# Tuning a Minibinder Against a Leptospira Glyoxalase-like Protein

The target is a glyoxalase-like domain protein from Leptospira. Its binding site combines a helical stretch with neighbouring strands and loops.

Target sequence: MMNTTKNMDLVLPQFFSVNLDGGENTAVSLRFYQSFLGGTVLKESFGHSELKLESGECLVFSKMTEHCPVRPGTITLSCDTSIRQHPEFLSLKLVQSVPEKTYSLYEDPWGNWVWIYFLDSKNSAKRSG

Starting 79-residue minibinder: MEKEIEELIKLVDEFFKASEEEKPKLEMKILRIAFEKTQNTEDEKFQAVLQFLRWAVYGNKKMSKEELEKEVEKIIDSF

Folding the sequences together gives this model.
């Protein structure tokens, strides 16, 4: 139990983005995720790219170098079973299925992990529409 | 299924060995064929193999033919 009155004087950091390993040319991984998730390109380059999702979050794709290392990231997506027809989903490598198959773990082409939660189709009626 | 997988592995091997000028055309061909085959099957093993092959091409993983074959066997055996 925290005393929230004492904590209200603190300046909290602001969330900006989550970094993913963007591979050798981050423009490629940027366009992959833009096609998959939608959103607006904030920056596009070989070594650093940024995607603003419609929900407000920012994904940053970084080239891993020995002087500026980046670790592969993990994201979680929710979608109905129609995701199985999506070209970007079909480029994810299956890593692990859960027994009930309501969650599955995939690896994207650049080594990031993508958990996918499969929803009933009526919960995703407005996706990419 | 086994014959289709062998044909795709051959194409992926050709892609990794291709010149930079020819890679985009081979990439597009492999991704399209694997996409179409995934849409035409409900076999989860075959789908996982097709996704692995697309993943390898899209990520330019530069795997040898032998490495591709071993990974495909590993995927099939995991089911």
């Amino acid at each position: 139990m925290m005393n929230t009155t004492k904590n209200m004087d603190l300046v909290l950091p602001q969330f900006f983005s989550v970094n993913l390993d963007g591979g050798e040319n981050t423009a490629v991984s940027l366009r992959f995720y833009q096609s998959f998730l939608g959103g607006t390109v904030l920056k596009e380059s070989f070594g650093h790219s940024e995607l603003k999702l419609e929900s407000g979050e920012c994904l940053v794709f970084s080239k891993m170098t020995e002087h500026c290392p980046v670790r592969p990231g993990t994201i979680t997506l929710s979608c109905d079973t129609s995701i199985r027809q999506h070209p970007e989903f079909l480029s994810l490598k299956l890593v692990q299925s859960v027994p009930e198959k309501t969650y599955s773990l995939y690896e994207d082409p650049w080594g990031n992990w993508v958990w996918i939660y499969f929803l009933d189709s009526k919960n995703s009626a407005k996706r990419s529409g | 299924m086994e014959k289709e997988i062998e044909e795709l592995i051959k194409l992926v091997d050709e892609f990794f060995k291709a010149s930079e000028e020819e890679k985009p055309k081979l990439e597009m061909k492999i991704l399209r064929i694997a996409f179409e085959k995934t849409q035409n099957t409900e076999d989860e093993k075959f789908q996982a193999v097709l996704q692995f092959l697309r993943w390898a091409v899209y990520g330019n993983k530069k795997m040898s033919k032998e490495e591709l074959e071993k990974e495909v066997e590993k995927i099939i055996d995991s089911f």

All structures and binding changes here are computed, and none is confirmed by measurement. Each trial mutates the template, the best design so far. Mutated residues belong to the binder, and the partners they touch belong to the target.

## Trial 1: E71N

Glu71, in helix 4, has no stable target contact. Does the E71N variant gain or lose affinity?

Prediction: It loses affinity. Asn71 also lacks a partner, and although binder Gln51 now rests against target Phe89, the contacts do not explain the loss.

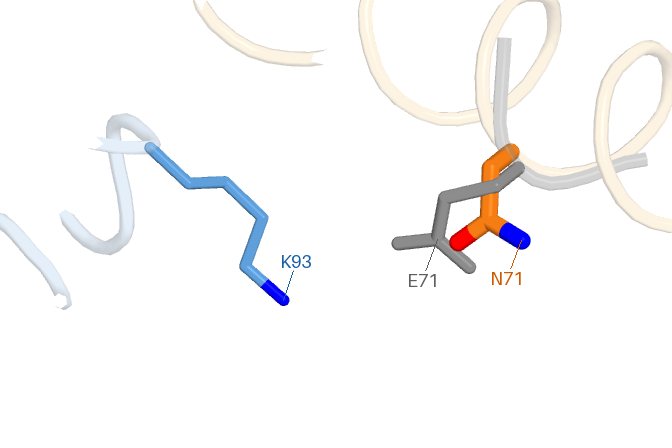
E71N is shown with target Lys93, with the old side chain gray, the new one orange and the target blue. Dashes in these pictures mark polar contacts in a single prediction; the discussion ignores those that don't recur across predictions.

## Trial 2: Q39S and E44Q

Gln39 grazes Arg84, Gln85 and Leu90, while Glu44 forms a salt bridge with Lys101. Does the design bind better with Q39S and E44Q?

Prediction: No, worse. No reliable bound arrangement emerges. Losing the charge pair may contribute, but neither mutation is tested alone.

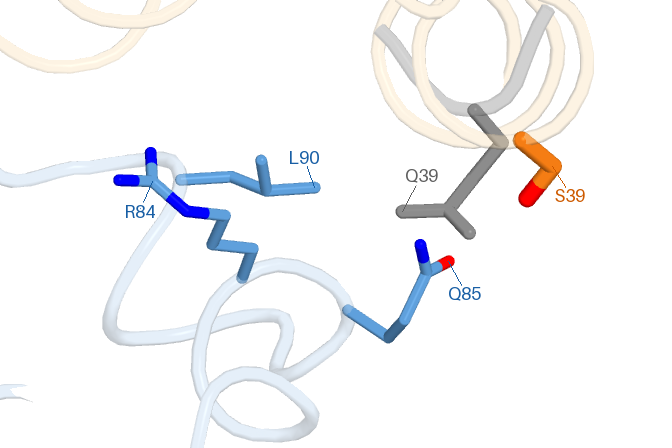
Q39S is shown with target Arg84, Gln85 and Leu90.

## Trial 3: Q51E

Gln51, in helix 3, hydrogen-bonds to the backbone of Phe89 and Leu92 and lies against Leu90. Does Q51E make a better or a worse binder?

Prediction: A far worse binder, with no dependable placement on the target. Glutamate is similar in size but cannot donate hydrogen bonds, and backbone carbonyls probably repel its charge.

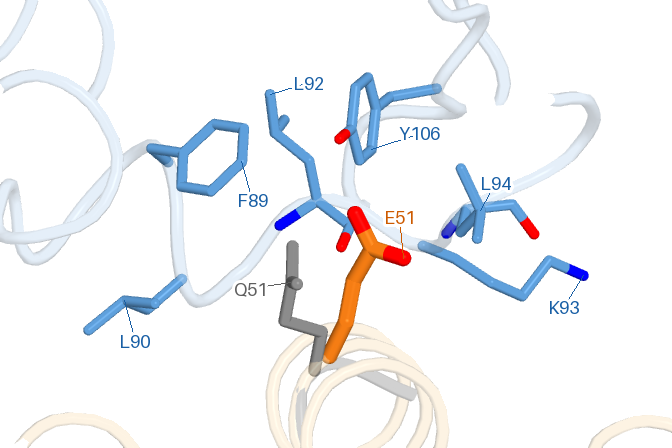
Q51E is overlaid on the template's pose, beside target Phe89, Leu90 and Leu92.

## Trial 4: Q51R and F52E

Next to Gln51 and its backbone bonds, Phe52 leans on Lys93. Do Q51R and F52E raise or lower affinity?

Prediction: They lower it sharply, leaving the complex uncertain. Arginine may be too long for those bonds, and glutamate may poorly replace a ring against lysine's hydrocarbon stem.

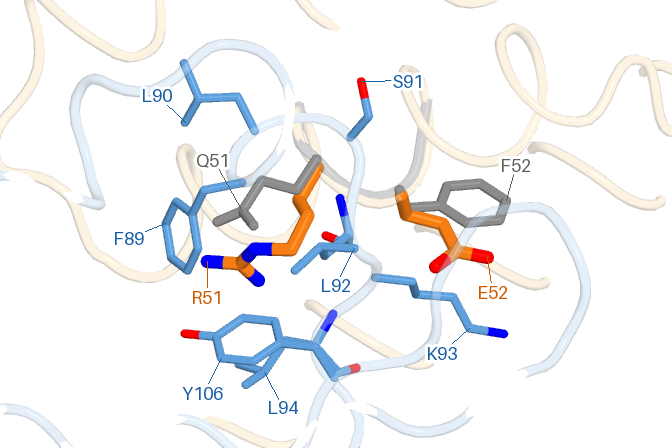
Q51R and F52E are overlaid on the template's pose, beside target Phe89, Leu92 and Lys93.

## Trial 5: F35L and Q51I

Phe35, in helix 2, covers Pro87 and shares target Leu90 with binder Gln51. Is binding better with F35L and Q51I?

Prediction: No, much worse, and the binder cannot be placed reliably. Isoleucine's side chain cannot hydrogen-bond, a plausible cause, though losing the aromatic ring could also matter.

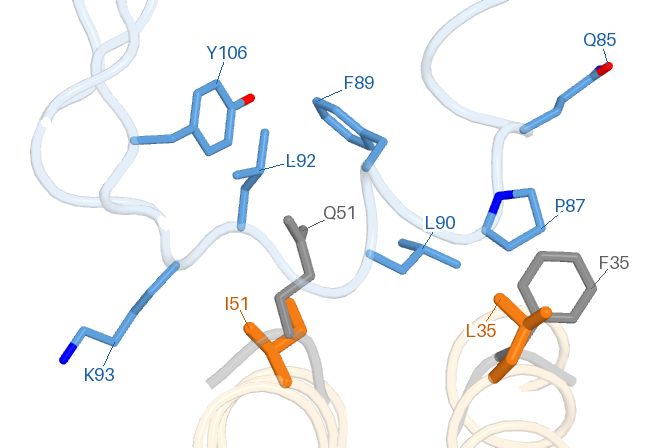
F35L and Q51I appear with target Pro87, Phe89 and Leu90.

## Trial 6: K61R and E71Q

Lys61, in a loop, hydrogen-bonds to the backbone of Pro109, while Glu71 has no lasting partner. Would you expect a better or a worse binder from K61R and E71Q?

Prediction: A worse binder, with an uncertain position. Arginine may fit the backbone less well, or removing Glu71's charge may hurt, as trial 1 suggests.

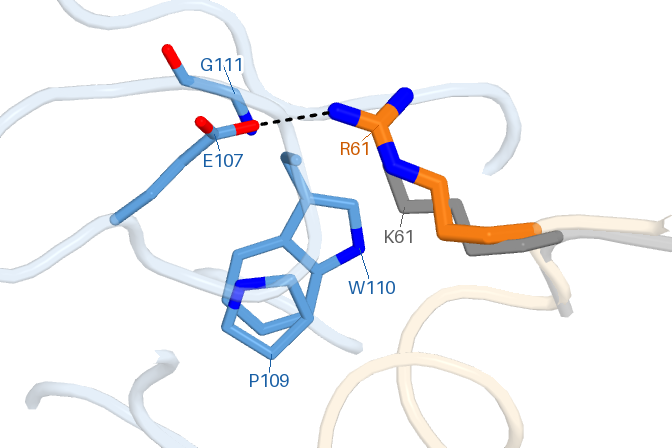
K61R appears with target Glu107, Pro109 and Trp110.

## Trial 7: Y58K and E71K

Tyr58, in helix 3, sits against Phe32, Pro109 and Trp110, whereas Glu71 holds no target residue. Is affinity gained or lost with Y58K and E71K?

Prediction: Much is lost, and no convincing complex forms. A charge probably suits this nonpolar patch poorly, though E71K may share the blame.

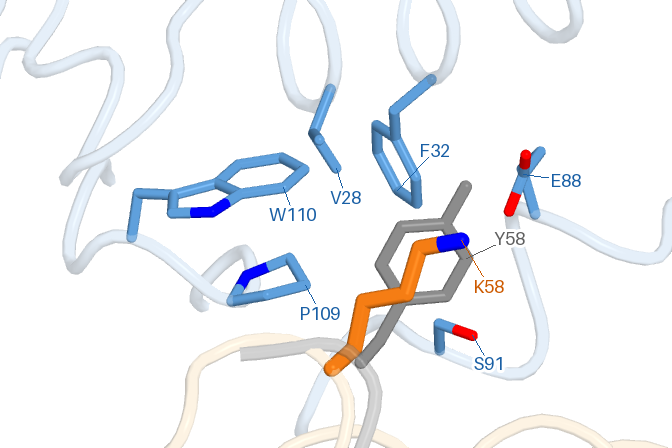
Y58K is shown with target Phe32, Pro109 and Trp110.

## Trial 8: Y58V

Y58V replaces the same ring, which touches Phe32, Pro109 and Trp110, with a small branched side chain. Does the design bind better?

Prediction: Yes, far better, and it becomes the template. Val58 keeps Pro109 and Trp110 but gives up Phe32. A compact nonpolar group may let helix 3 settle more comfortably against the target loop.

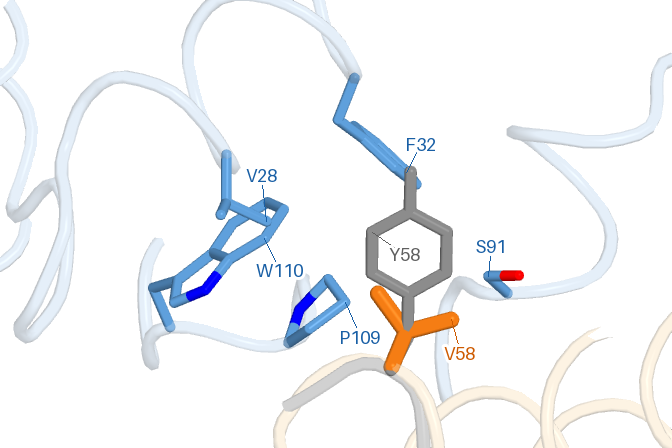
Y58V is shown with target Phe32, Pro109 and Trp110.

## Trial 9: F35Y and T38A

In helix 2, Phe35 touches Pro87, and both Phe35 and Thr38 meet Leu90. Do F35Y and T38A make a better or a worse binder?

Prediction: A better binder, so both join Y58V in the template. Tyr35 keeps the ring's contacts and adds a hydrogen bond to the backbone of Gln85, while Ala38 still reaches Leu90. The added bond may help, but the two contributions cannot be separated.

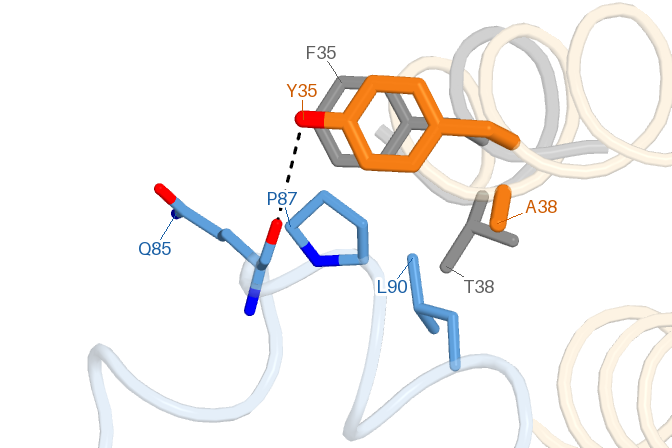
F35Y and T38A appear with target Gln85, Pro87 and Leu90.

## Trial 10: E44G

In this template, Glu44 of helix 3 no longer holds Lys101 or any other target residue steadily. Does the E44G variant gain or lose affinity?

Prediction: Neither; affinity is about the same, and the template keeps Glu44. Glycine also finds no partner, suggesting that this side chain now matters little.

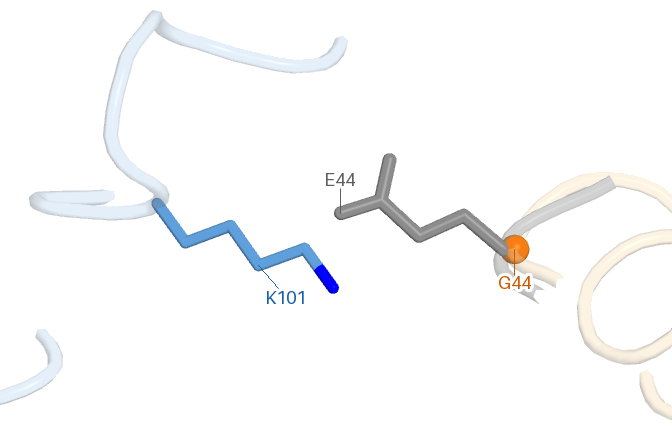
E44G is shown with target Lys101.

## Trial 11: G59I

Gly59, in helix 3, only brushes Pro109. Does the design bind better with G59I?

Prediction: No, far worse, with no trustworthy bound structure. There is probably too little room for a bulky side chain beside the target loop.

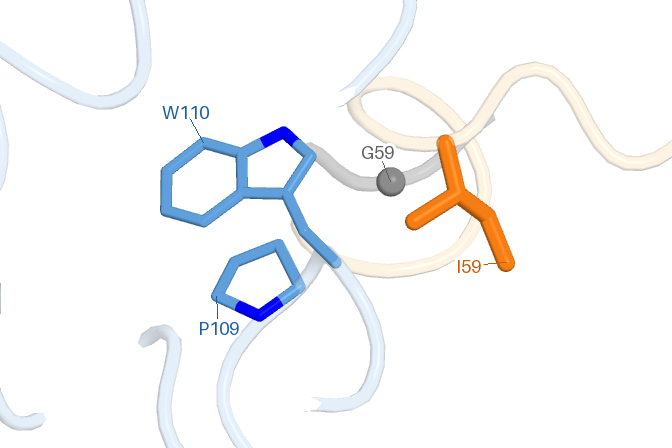
G59I appears with target Pro109 and Trp110.

## Trial 12: A48I

Ala48, in helix 3, makes no consistent target contact. Does A48I give a better or a worse binder?

Prediction: A worse binder. Ile48 does reach Leu94, so the contacts do not account for the decline. An added nonpolar contact need not be a benefit.

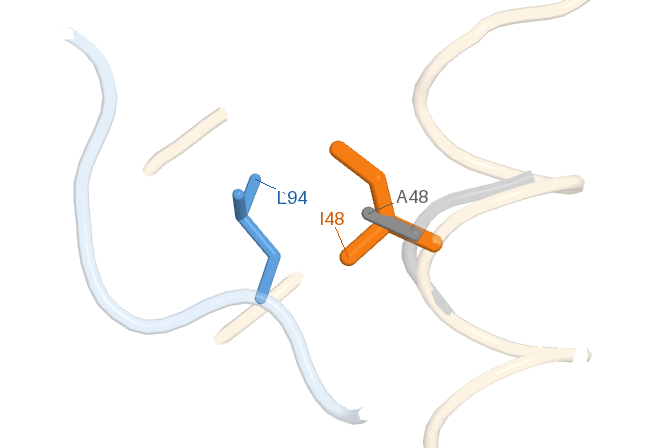
A48I is shown with target Leu94.

## Trial 13: Q51K and F79H

Gln51 bonds to the backbone of Phe89 and Leu92, and the binder's terminal Phe79 skims Leu94. Do Q51K and F79H raise or lower affinity?

Prediction: They lower it greatly, and the binding mode is unclear. Lysine may fail to reproduce glutamine's bonding geometry, although F79H could contribute.

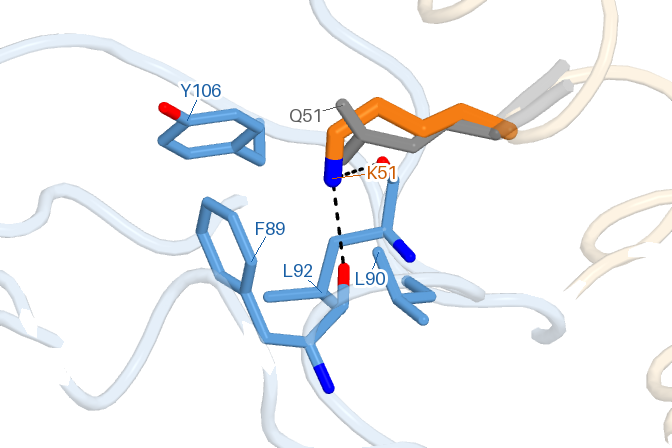
Q51K appears with target Phe89, Leu90 and Leu92.

## Trial 14: A48K and F52L

Ala48 lacks a regular partner, while Phe52 lies along Lys93. Is binding better with A48K and F52L?

Prediction: No, much worse, without a reliable complex to inspect. Extra bulk at position 48, loss of the flat ring at 52, or both may be responsible.

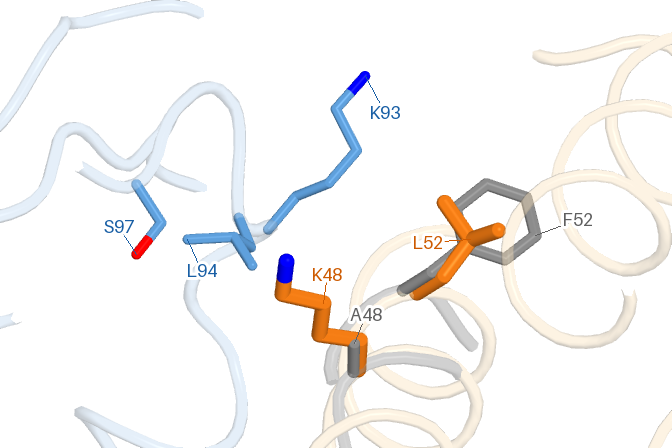
A48K and F52L are overlaid on the template's pose, beside target Lys93 and Leu94.

## Trial 15: Q51H and R54A

Gln51 bonds to the backbone of Phe89 and Leu92. A helical turn away, Arg54 rests on Leu90 and Ser91, hydrogen-bonding to Ser91 and the backbone of Pro87 and Leu90. Do Q51H and R54A make a better or a worse binder?

Prediction: A better binder, and both enter the template. His51 keeps glutamine's backbone bonds, adds one to Leu90 and nestles against Phe89 and Leu90. Ala54 retains only a nonpolar contact with Leu90.

Elsewhere, binder Tyr35 and Ala38 release target Leu90, while Tyr35 settles against Gln85, Gln39 bonds to the backbone of Arg84, and Val58 reaches Ser91. Histidine may combine hydrogen bonding with ring packing while alanine makes room, but neither can be credited alone.

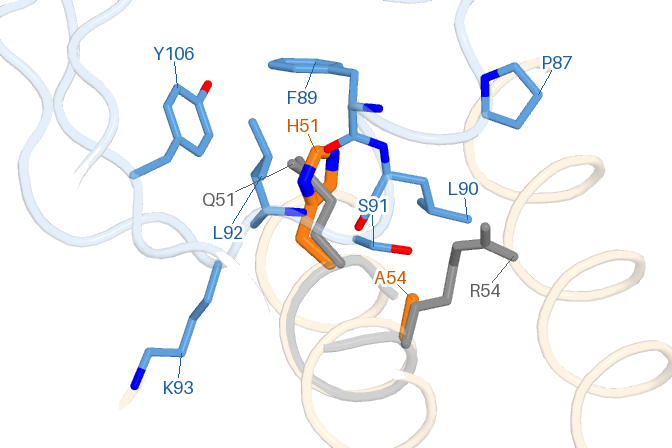
Q51H and R54A appear with target Phe89, Leu90, Ser91 and Leu92.

## Trial 16: A48P and W55S

Ala48 now lightly touches Leu94. Trp55, also in helix 3, spans Lys93, Glu107, Asp108 and Pro109, and bonds to the backbone of Glu107 and Asp108. Is affinity gained or lost with A48P and W55S?

Prediction: Much is lost, and the binder has no clear placement. Serine cannot fill tryptophan's space and proline may distort the helix, so either could be the cause.

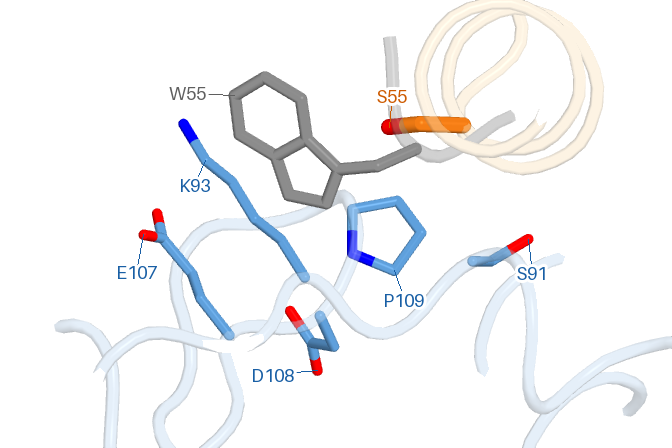
W55S is shown with target Lys93, Glu107, Asp108 and Pro109.

## The Best Design and What the Target Wants

The design from trial 15 carries F35Y, T38A, Q51H, R54A and Y58V. Its interface is confidently modelled, and it is predicted to bind far better than the start.

Final sequence: MEKEIEELIKLVDEFFKASEEEKPKLEMKILRIAYEKAQNTEDEKFQAVLHFLAWAVVGNKKMSKEELEKEVEKIIDSF

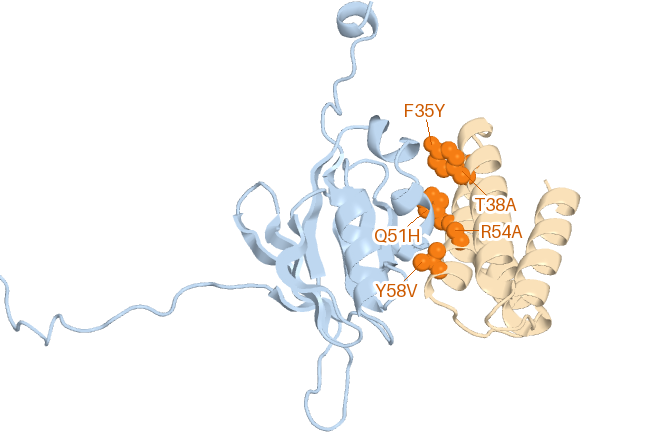
The final complex shows the target in pale blue, the binder in pale orange and the mutated side chains as orange spheres.

The predictions favor a binder that hydrogen-bonds to the target's backbone and fits closely around it. Helix 3 carries most of the interface. Position 51 favors a largely neutral hydrogen-bond donor, glutamine or histidine (the latter tested only with Ala54). Position 58 favors compact, nonpolar valine against target Pro109 and Trp110, the clearest single gain. Aromatic Phe52 and Trp55 appear worth keeping, though each is replaced only alongside another mutation.

Around this core, binder Tyr35, Gln39 and Lys61 supply polar groups to the backbone of target Gln85, Arg84 and Pro109, respectively. Small alanines are accommodated at binder positions 38 and 54.

The predictions argue against bulk at binder positions 48 and 59, glutamate at 51, and replacing Glu71 despite its lack of contacts. Less directly, the paired mutations also disfavor lysine, arginine or isoleucine at 51 and lysine at 58.